Sequence changes in an antibody Fv against a bacterial DUF4911 domain-containing protein

The target is a DUF4911 domain-containing protein from Bacteria.

Target sequence: MRLAFYTMQCEKLTLKIERREISYVRNTLESYDGMALVHTIDSATALIQVYVAPGCRDMVYSILESLRREGVSIFLTAEAKN

Starting antibody Fv, numbered sequentially along each chain (H: heavy, L: light): VH: EVKLHQSGAELVNPGASVKISCKAPGYDIDFDPFEWVKQRPGHGLEWIGEIIIYKRKTNYNEKFKDKATFTADTSSNTAYMQLSSLTSDDSAVYYCAKGTVKYWGQGTTVTVSS VL: DIELTQSPSSMYASLGERVTITCKASQDINKKFNWFQQKPGKSPKTLIYHATRLQDGVPSRFSGSGSGQDYSLIISSLEFEDMGIYYCLQYDSPPFTFGGGTKLELK

Structure prediction before any mutation:
């Protein structure tokens, strides 16, 4: 699925993670074709946004849970649902 | 900083039920499991189980499967644990936790009268 | 169930002393492992997550090590505020289980 057109319709998740983990999280999420696009809001505080393609929310959550069980500190804010 | 706020202490009669709440303001409760933990003096810490809302899944420790029931209300960012058929063995401090038992609530003391 | 054997069950230590608390799992848990501190009347506070990672806001004198079945919590130089009970947890497979605790007291 191509994400360029879907950014207007995508669910947006806001994550706070450790700065050293930004590249790993981005590469992991974006490695799934058409699932998600990651945009860094503030690299100093490690605040990122994940644009989630329609129907991919549960898959993205499953990947985030797996990353956290590997020791990545992931913090999903309540404002993420927009 | 993760802040979990639990409902207040309960004094209950044997055979009754109690429902403990855990609020997670500022957090999406769909994603993170809500974990529940029991602590009695001299008995350490016991994992009761978890609820994973986006998977529509609960995992109960077999020891507590007939004692505890987990629910959640995503609109209020609140998880609940109901304890049924209370006995003196259920007198304890009960904690909620998130982030795979990384962030802890303040605890809810349940006292079952003898 | 995965059993965690925590040692010692209690100990006395002097200020400035290096303290080591250990936790042995009955099987390989692949670093899915946390350390907590609990003071009287308070909830547990996470010190170390994923075996070796320091929780934000925890002093750098705390560290964790280990892999497989064998894990250690280290306090490099004991401070008065470090008194309390320390617990370990495995989260590799349900039911998640805790160690029996280590009570740390001032000598």
């Amino acid at each position: 699925m191509r994400l360029a057109f879907y950014t207007m319709q995508c669910e947006k998740l806001t994550l706070k993670i450790e700065r050293r983990e930004i590249s790993y999280v981005r590469n992991t999420l974006e490695s799934y074709d058409g699932m998600a696009l990651v945009h860094t809001i503030d690299s100093a505080t490690a605040l990122i946004q994940v644009y989630v393609a329609p129907g991919c929310r549960d898959m993205v959550y499953s990947i985030l849970e797996s990353l956290r069980r590997e020791g990545v500190s992931i913090f999903l804010t309540a404002e993420a649902k927009n | 900083e993760v802040k979990l706020h639990q409902s207040g202490a309960e004094l209950v009669n044997p055979g009754a039920s109690v429902k403990i709440s855990c609020k997670a303001p500022g957090y999406d409760i769909d994603f993170d499991p809500f974990e529940w933990v029991k602590q009695r003096p001299g008995h350490g810490l016991e994992w009761i189980g978890e609820i994973i809302i986006y998977k529509r899944k609960t995992n109960y420790n077999e020891k507590f499967k007939d004692k505890a029931t987990f629910t959640a209300d995503t609109s209020s960012n609140t998880a609940y644990m109901q304890l049924s058929s209370l006995t003196s063995d259920d007198s304890a401090v009960y904690y909620c936790a998130k982030g795979t038992v990384k962030y802890w609530g303040q605890g809810t003391t349940v006292t079952v009268s003898s | 169930d995965i059993e965690l054997t925590q040692s010692p069950s209690s100990m006395y230590a002097s200020l400035g002393e290096r303290v080591t608390i250990t936790c042995k799992a009955s099987q390989d848990i692949n670093k899915k492992f946390n350390w907590f501190q609990q003071k009287p009347g308070k909830s547990p506070k996470t010190l170390i997550y994923h075996a070796t990672r320091l929780q934000d806001g925890v002093p750098s004198r705390f560290s964790g090590s280990g892999s497989g079945q064998d894990y250690s919590l280290i306090i490099s130089s004991l401070e008065f505020e470090d008194m309390g009970i320390y617990y370990c947890l495995q989260y590799d497979s349900p039911p998640f289980t805790f160690g029996g605790g280590t009570k740390l007291e001032l000598k």

Every structure and every binding outcome here is computed, the outcomes being judged from predicted complexes; nothing was measured.

The first candidate carries L:R53P, in the second light-chain loop (CDR-L2). The starting design, which is the first running best, has no reliably modelled interface, so the contacts of L:Arg53 are unknown. The predicted verdict on L:R53P is reduced binding, and the starting design stays. L:Pro53 has no dependable contacts either. Proline removes a positive charge and a long, flexible side chain, which may be the cost.

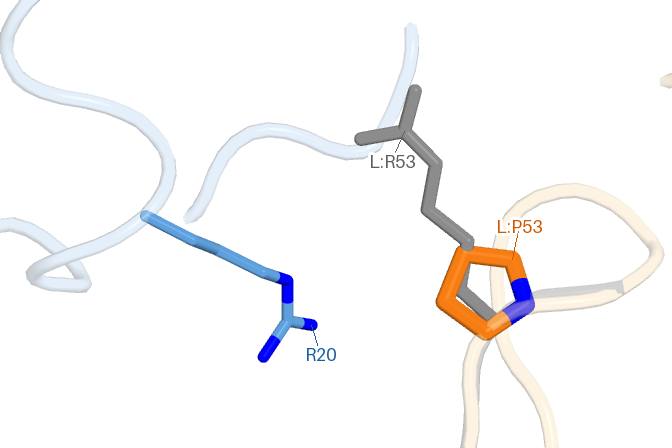
Close-up of L:R53P with target Arg20, the old binder laid onto the new pose; the old side chain is gray, the new one orange and the target blue. Each close-up shows one of several predicted models, with close polar atoms joined by dashes; the text goes by what most predictions agree on, which may be fewer bonds.

The next candidate combines H:F31D in CDR-H1, H:Y54M in CDR-H2 and L:Y91E in CDR-L3. What the three aromatic residues touch in the running best cannot be said with confidence. Scored together, the changes are predicted to be detrimental, and the candidate is dropped. The new pose is equally uncertain. All three changes remove an aromatic ring and two add negative charge, but nothing here separates their effects.

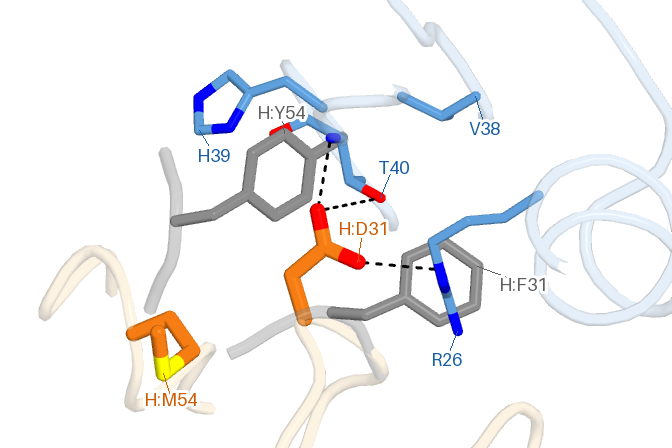
Close-up of H:F31D and H:Y54M with target Arg26, Val38, His39 and Thr40, the old binder laid onto the new pose.

H:D28E lengthens an acidic side chain in CDR-H1 by one carbon. H:Asp28 has no trustworthy contacts in the running best. Binding-wise, the H:D28E candidate is predicted to be roughly unchanged, and it is not carried forward. H:Glu28 is no better resolved. Keeping the negative charge probably explains the small effect.

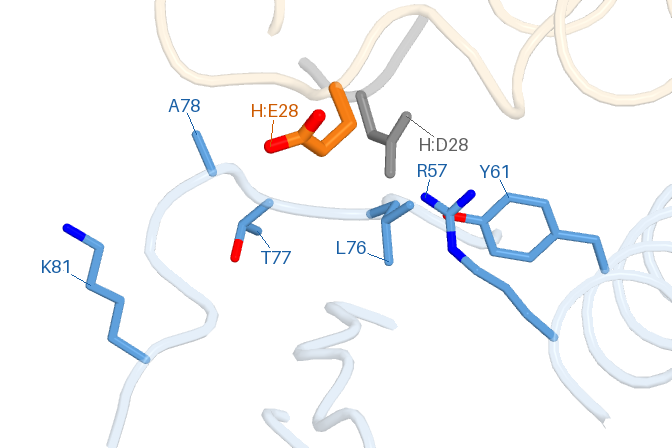
Close-up of H:D28E with target Arg57, Tyr61, Leu76, Thr77, Ala78 and Lys81.

H:D32R, also in CDR-H1, swaps a negative side chain for a positive one. The surroundings of H:Asp32 are still unresolved. H:D32R against the running best, on predicted binding: advantage to the running best, which is kept. The contacts of H:Arg32 are uncertain too, so they explain little; the reversal of charge is the likeliest cause.

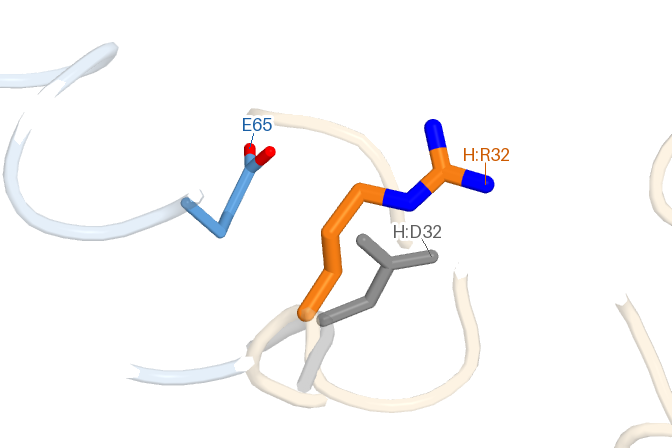
Close-up of H:D32R with target Glu65, the old binder laid onto the new pose.

Another candidate joins H:G26F and H:D28E in CDR-H1 with H:K55H in CDR-H2. None of the three original residues has a reliable set of contacts. Seemingly, the candidate's predicted affinity is lower than that of the running best, which stays in place. The replacements are not confidently placed. Since H:D28E alone changes little, suspicion falls on the bulky H:Phe26, the weaker positive charge of H:His55, or the combination.

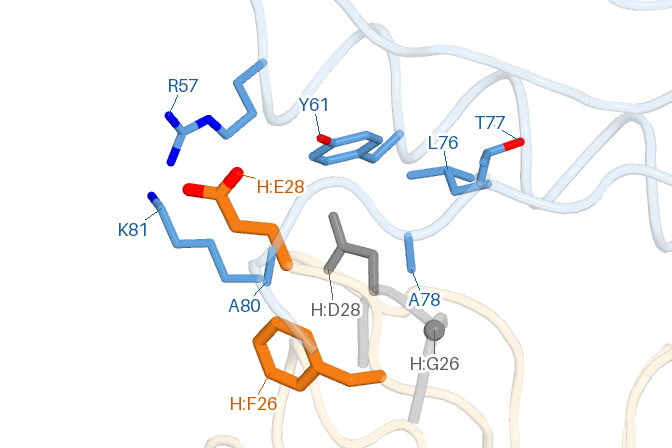
Close-up of H:D28E and H:G26F with target Arg57, Tyr61, Leu76, Thr77, Ala78, Ala80 and Lys81.

H:Y27L and H:P33D in CDR-H1 are then tried with H:Y54G in CDR-H2. The running best again offers no firm contacts for these residues. The candidate's predicted affinity probably sinks below the running best, and it is set aside. The model does not settle where the new residues lie. Two aromatic rings are lost and a charge is added, and the individual shares cannot be told apart.

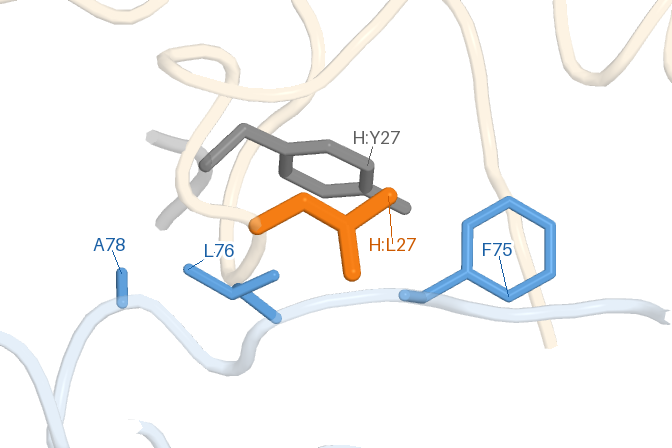
Close-up of H:Y27L with target Phe75, Leu76 and Ala78.

L:D92E, in CDR-L3, is another one-carbon extension of an acid. The running best shows no dependable contacts for L:Asp92. The predicted verdict on L:D92E is essentially unchanged binding, and the running best stands. In this candidate the backbone of L:Glu92 hydrogen-bonds to target Arg69, on the target's helix. Both residues carry the same charge, and a backbone contact need not depend on side-chain length.

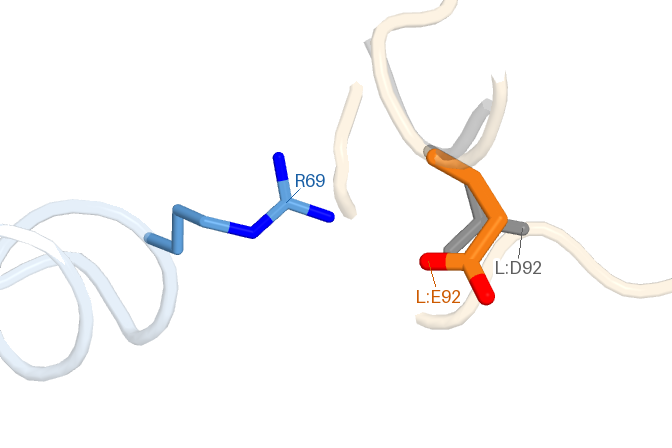
Close-up of L:D92E with target Arg69.

L:K32H replaces a lysine in CDR-L1. The contacts of L:Lys32 are unresolved in the running best. Scored as a single change, L:K32H is predicted to be beneficial, and it becomes the new running best. L:His32 lies against target Arg69 and hydrogen-bonds to both its side chain and its backbone. Histidine can make these contacts with less of the positive charge that would set lysine against an arginine, a plausible reason for the gain.

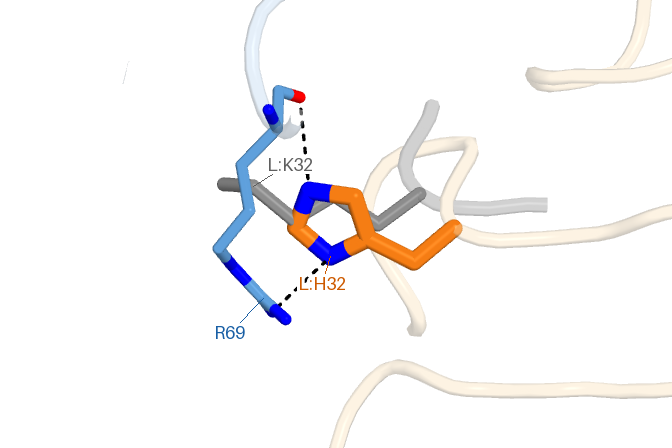
Close-up of L:K32H with target Arg69.

L:Y91L returns to CDR-L3. In the running best, the backbone of L:Tyr91 hydrogen-bonds to target Arg69. Binding-wise, the L:Y91L candidate is predicted to be badly impaired, and it is rejected. L:Leu91 has no reliably placed contacts. The listed contact does not explain so large a loss, because leucine has the same backbone; the missing aromatic ring or hydroxyl may matter in some way the model does not show.

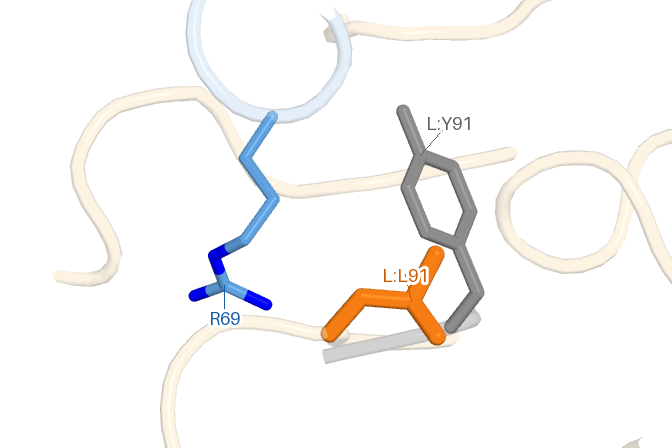
Close-up of L:Y91L with target Arg69.

H:Y27L is now tested alone. H:Tyr27 rests against target Phe75, in a loop beyond the helix. H:Y27L against the running best, on predicted binding: close to a tie, so the running best is retained. H:Leu27 still covers Phe75, and H:Tyr103 joins it there, while H:Asp28 loses a hydrogen bond to target Tyr61. A greasy side chain of either kind apparently suffices beside Phe75.

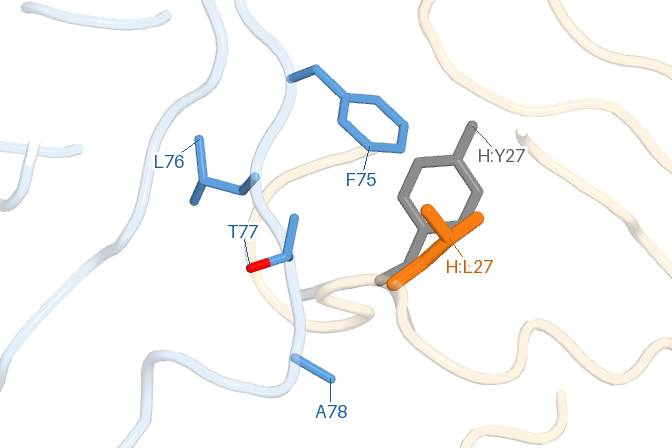
Close-up of H:Y27L with target Phe75, Leu76, Thr77 and Ala78.

H:Y54W enlarges an aromatic residue in CDR-H2. H:Tyr54 lies against target Asp58 and Tyr61 and hydrogen-bonds to Glu65, all on the helix. Seemingly, the candidate's predicted affinity is higher than that of the running best, and H:Y54W is carried forward. H:Trp54 keeps Asp58 and Tyr61 and adds Ser62, but gives up the bond to Glu65; H:Asp30 also loses its contact with Arg57. The broader aromatic surface probably outweighs these losses.

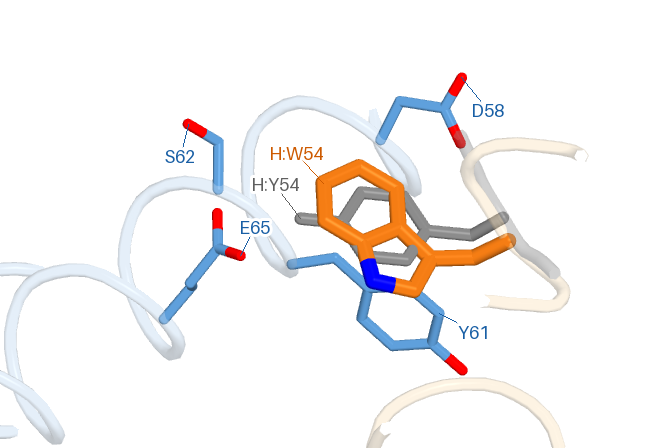
Close-up of H:Y54W with target Asp58, Tyr61, Ser62 and Glu65.

H:F31L, H:W54M and H:K55R are combined next. H:Phe31 nestles among target Tyr61, Leu64, Glu65, Arg68 and Leu76, H:Trp54 covers Asp58, Tyr61 and Ser62, and H:Lys55 forms a salt bridge with Glu65. The candidate's predicted affinity probably sinks far below the running best, which remains. None of the new residues has a dependable contact. Losing two aromatic side chains is the likelier cause, since H:K55R preserves charge, but the changes were not separated.

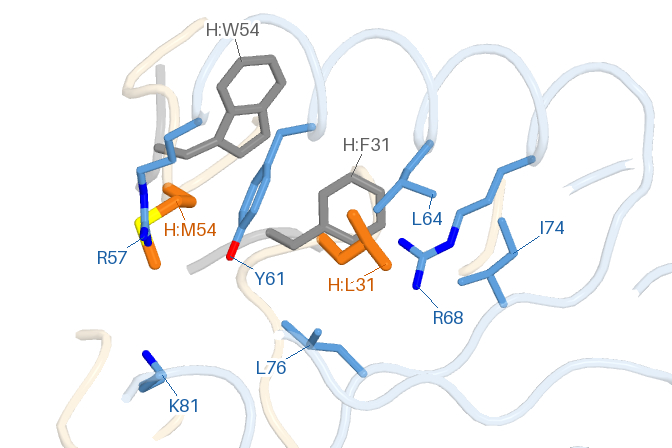
Close-up of H:F31L and H:W54M with target Arg57, Tyr61, Leu64, Arg68, Ile74, Leu76 and Lys81.

L:R53K revisits CDR-L2. L:Arg53 forms a salt bridge with target Glu21, hydrogen-bonds to the backbone of Gly71 and sits against that glycine, with the like charge of Arg20 nearby. The predicted verdict on L:R53K is virtually unchanged binding, and the running best is not replaced. L:Lys53 keeps the contacts with Glu21 and Gly71, and the close approach to Arg20 is gone. Either positive side chain seems able to serve here.

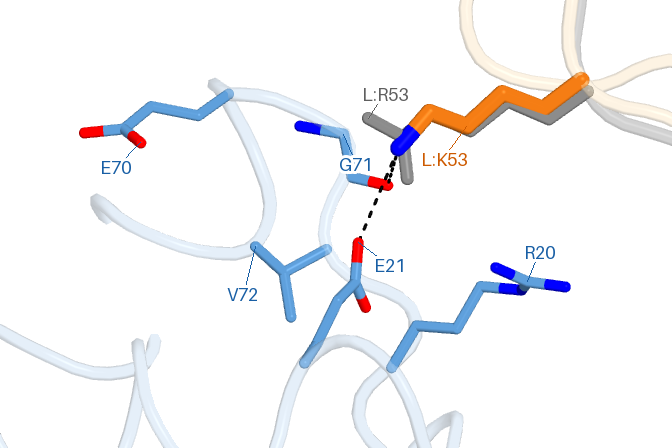
Close-up of L:R53K with target Arg20, Glu21, Glu70, Gly71 and Val72.

H:Y27V shortens the residue beside target Phe75, the one contact H:Tyr27 makes in the running best. Scored alone, H:Y27V is predicted to be nearly inconsequential, and it is not adopted. H:Val27 still touches Phe75, although L:Tyr49 loses a hydrogen bond to target Glu18. As with leucine, a smaller nonpolar side chain appears to be enough.

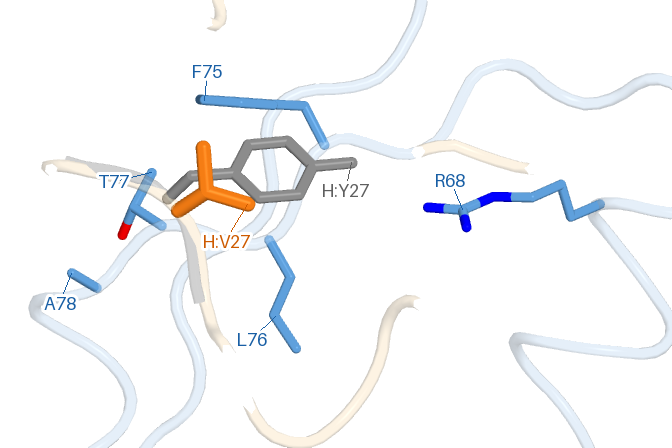
Close-up of H:Y27V with target Arg68, Phe75, Leu76, Thr77 and Ala78.

The following candidate joins H:D28L and H:F31W in CDR-H1 with L:R53K in CDR-L2. H:Asp28 pairs its backbone with that of target Leu76, lies against that residue and forms a salt bridge with Lys81. H:Phe31 and L:Arg53 have the contacts already described. Binding-wise, the candidate is predicted to be improved, and all three changes enter the running best. H:Leu28 keeps Leu76 but not Lys81. H:Trp31 retains its predecessor's neighbors, adds Ile74 and hydrogen-bonds to the backbone of Tyr61. L:Lys53 again holds Glu21 and Gly71. Because L:R53K alone does little, the gain probably comes from the added nonpolar and aromatic surface in CDR-H1, with the two heavy-chain changes unseparated.

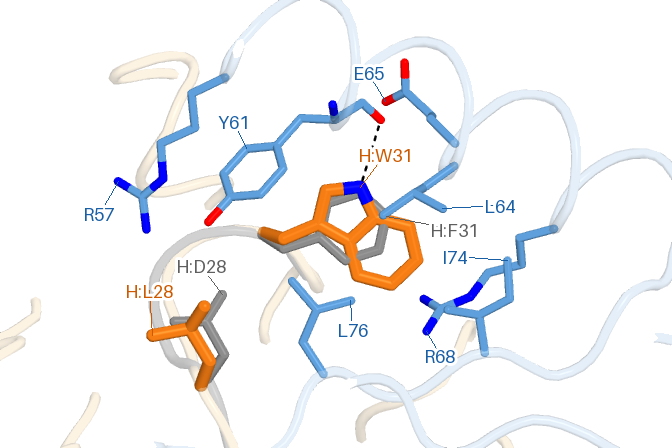
Close-up of H:F31W and H:D28L with target Arg57, Tyr61, Leu64, Glu65, Arg68, Ile74 and Leu76.

H:P33R places a long, charged side chain in CDR-H1, where H:Pro33 has only marginal contact with target Arg68. H:P33R against the running best, on predicted binding: a large advantage to the running best, which is kept. H:Arg33 gains a salt bridge with Glu65 but comes close to the like charge of Arg68, and H:Asp30 loses its contacts with Arg57 and Tyr61. The added bulk and charge probably cost more than the new salt bridge returns.

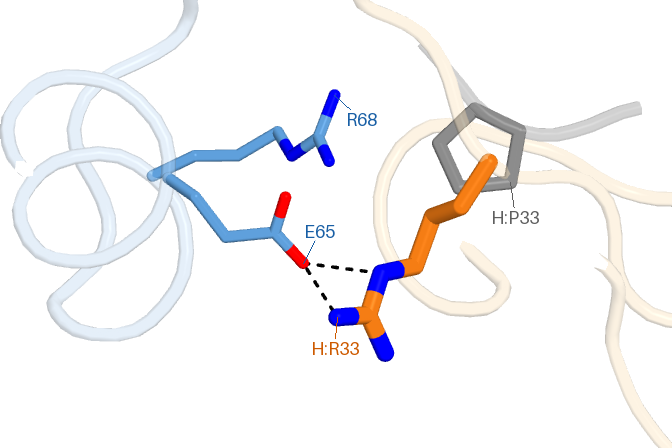
Close-up of H:P33R with target Glu65 and Arg68.

H:Y27V, H:W31Y and H:D32Y together alter CDR-H1. H:Tyr27 touches target Phe75 and Thr77, H:Trp31 has the broad contacts just described, and H:Asp32 forms a salt bridge with Arg68. Seemingly, the candidate's predicted affinity is much lower than that of the running best, and it is discarded. H:Tyr31 loses Ile74, H:Tyr32 turns to Leu76 without the salt bridge, and H:Leu28 loses its backbone pairing with Leu76. H:Y27V was nearly neutral earlier, so the smaller ring at 31 and the lost charge at 32 are likelier causes, though not separable.

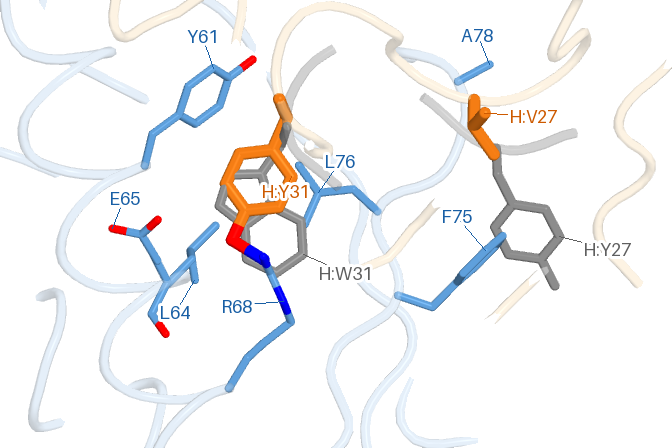
Close-up of H:W31Y and H:Y27V with target Tyr61, Leu64, Glu65, Arg68, Phe75, Leu76 and Ala78.

The overall best is the candidate that brought in H:D28L, H:F31W and L:R53K on top of L:K32H and H:Y54W. Its interface is modelled confidently, and its predicted binding is far better than that of the starting design.

Final antibody Fv: VH: EVKLHQSGAELVNPGASVKISCKAPGYLIDWDPFEWVKQRPGHGLEWIGEIIIWKRKTNYNEKFKDKATFTADTSSNTAYMQLSSLTSDDSAVYYCAKGTVKYWGQGTTVTVSS VL: DIELTQSPSSMYASLGERVTITCKASQDINKHFNWFQQKPGKSPKTLIYHATKLQDGVPSRFSGSGSGQDYSLIISSLEFEDMGIYYCLQYDSPPFTFGGGTKLELK

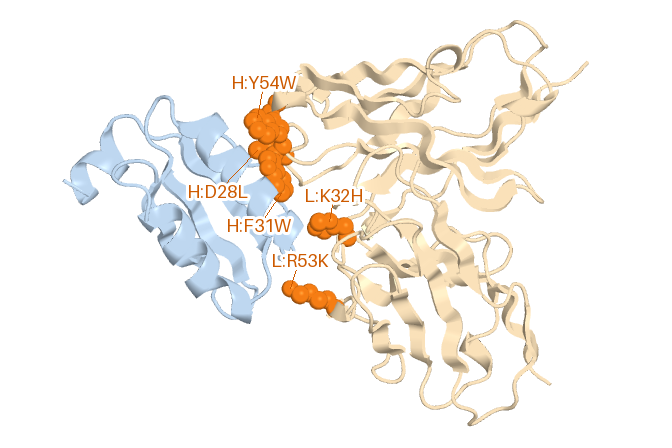
The whole final complex, with the target pale blue, the binder pale orange and the side chains that differ from the start as orange spheres.

For this target, the predictions favor large aromatic side chains at H:31 and H:54, set against the helix around Tyr61. Tryptophan at H:54 is supported by a single change; at H:31 the evidence comes only from combinations. They also favor acids facing the target's arginines: H:Asp32 pairs with Arg68, and reversing its charge is unfavorable, while H:Asp30, never changed, meets Arg57. Positive side chains suit the target's acids, with H:Lys55 reaching Glu65 and either arginine or lysine at L:53 reaching Glu21. Beside Arg69, histidine is preferred to lysine at L:32, tyrosine to leucine at L:91, and either acid serves at L:92. Near Phe75, H:27 tolerates tyrosine, leucine or valine, and leucine at H:28 is acceptable beside Leu76. The changes to avoid are arginine at H:33, proline at L:53 and, more tentatively, small or flexible replacements for the aromatic residues at H:31 and H:54.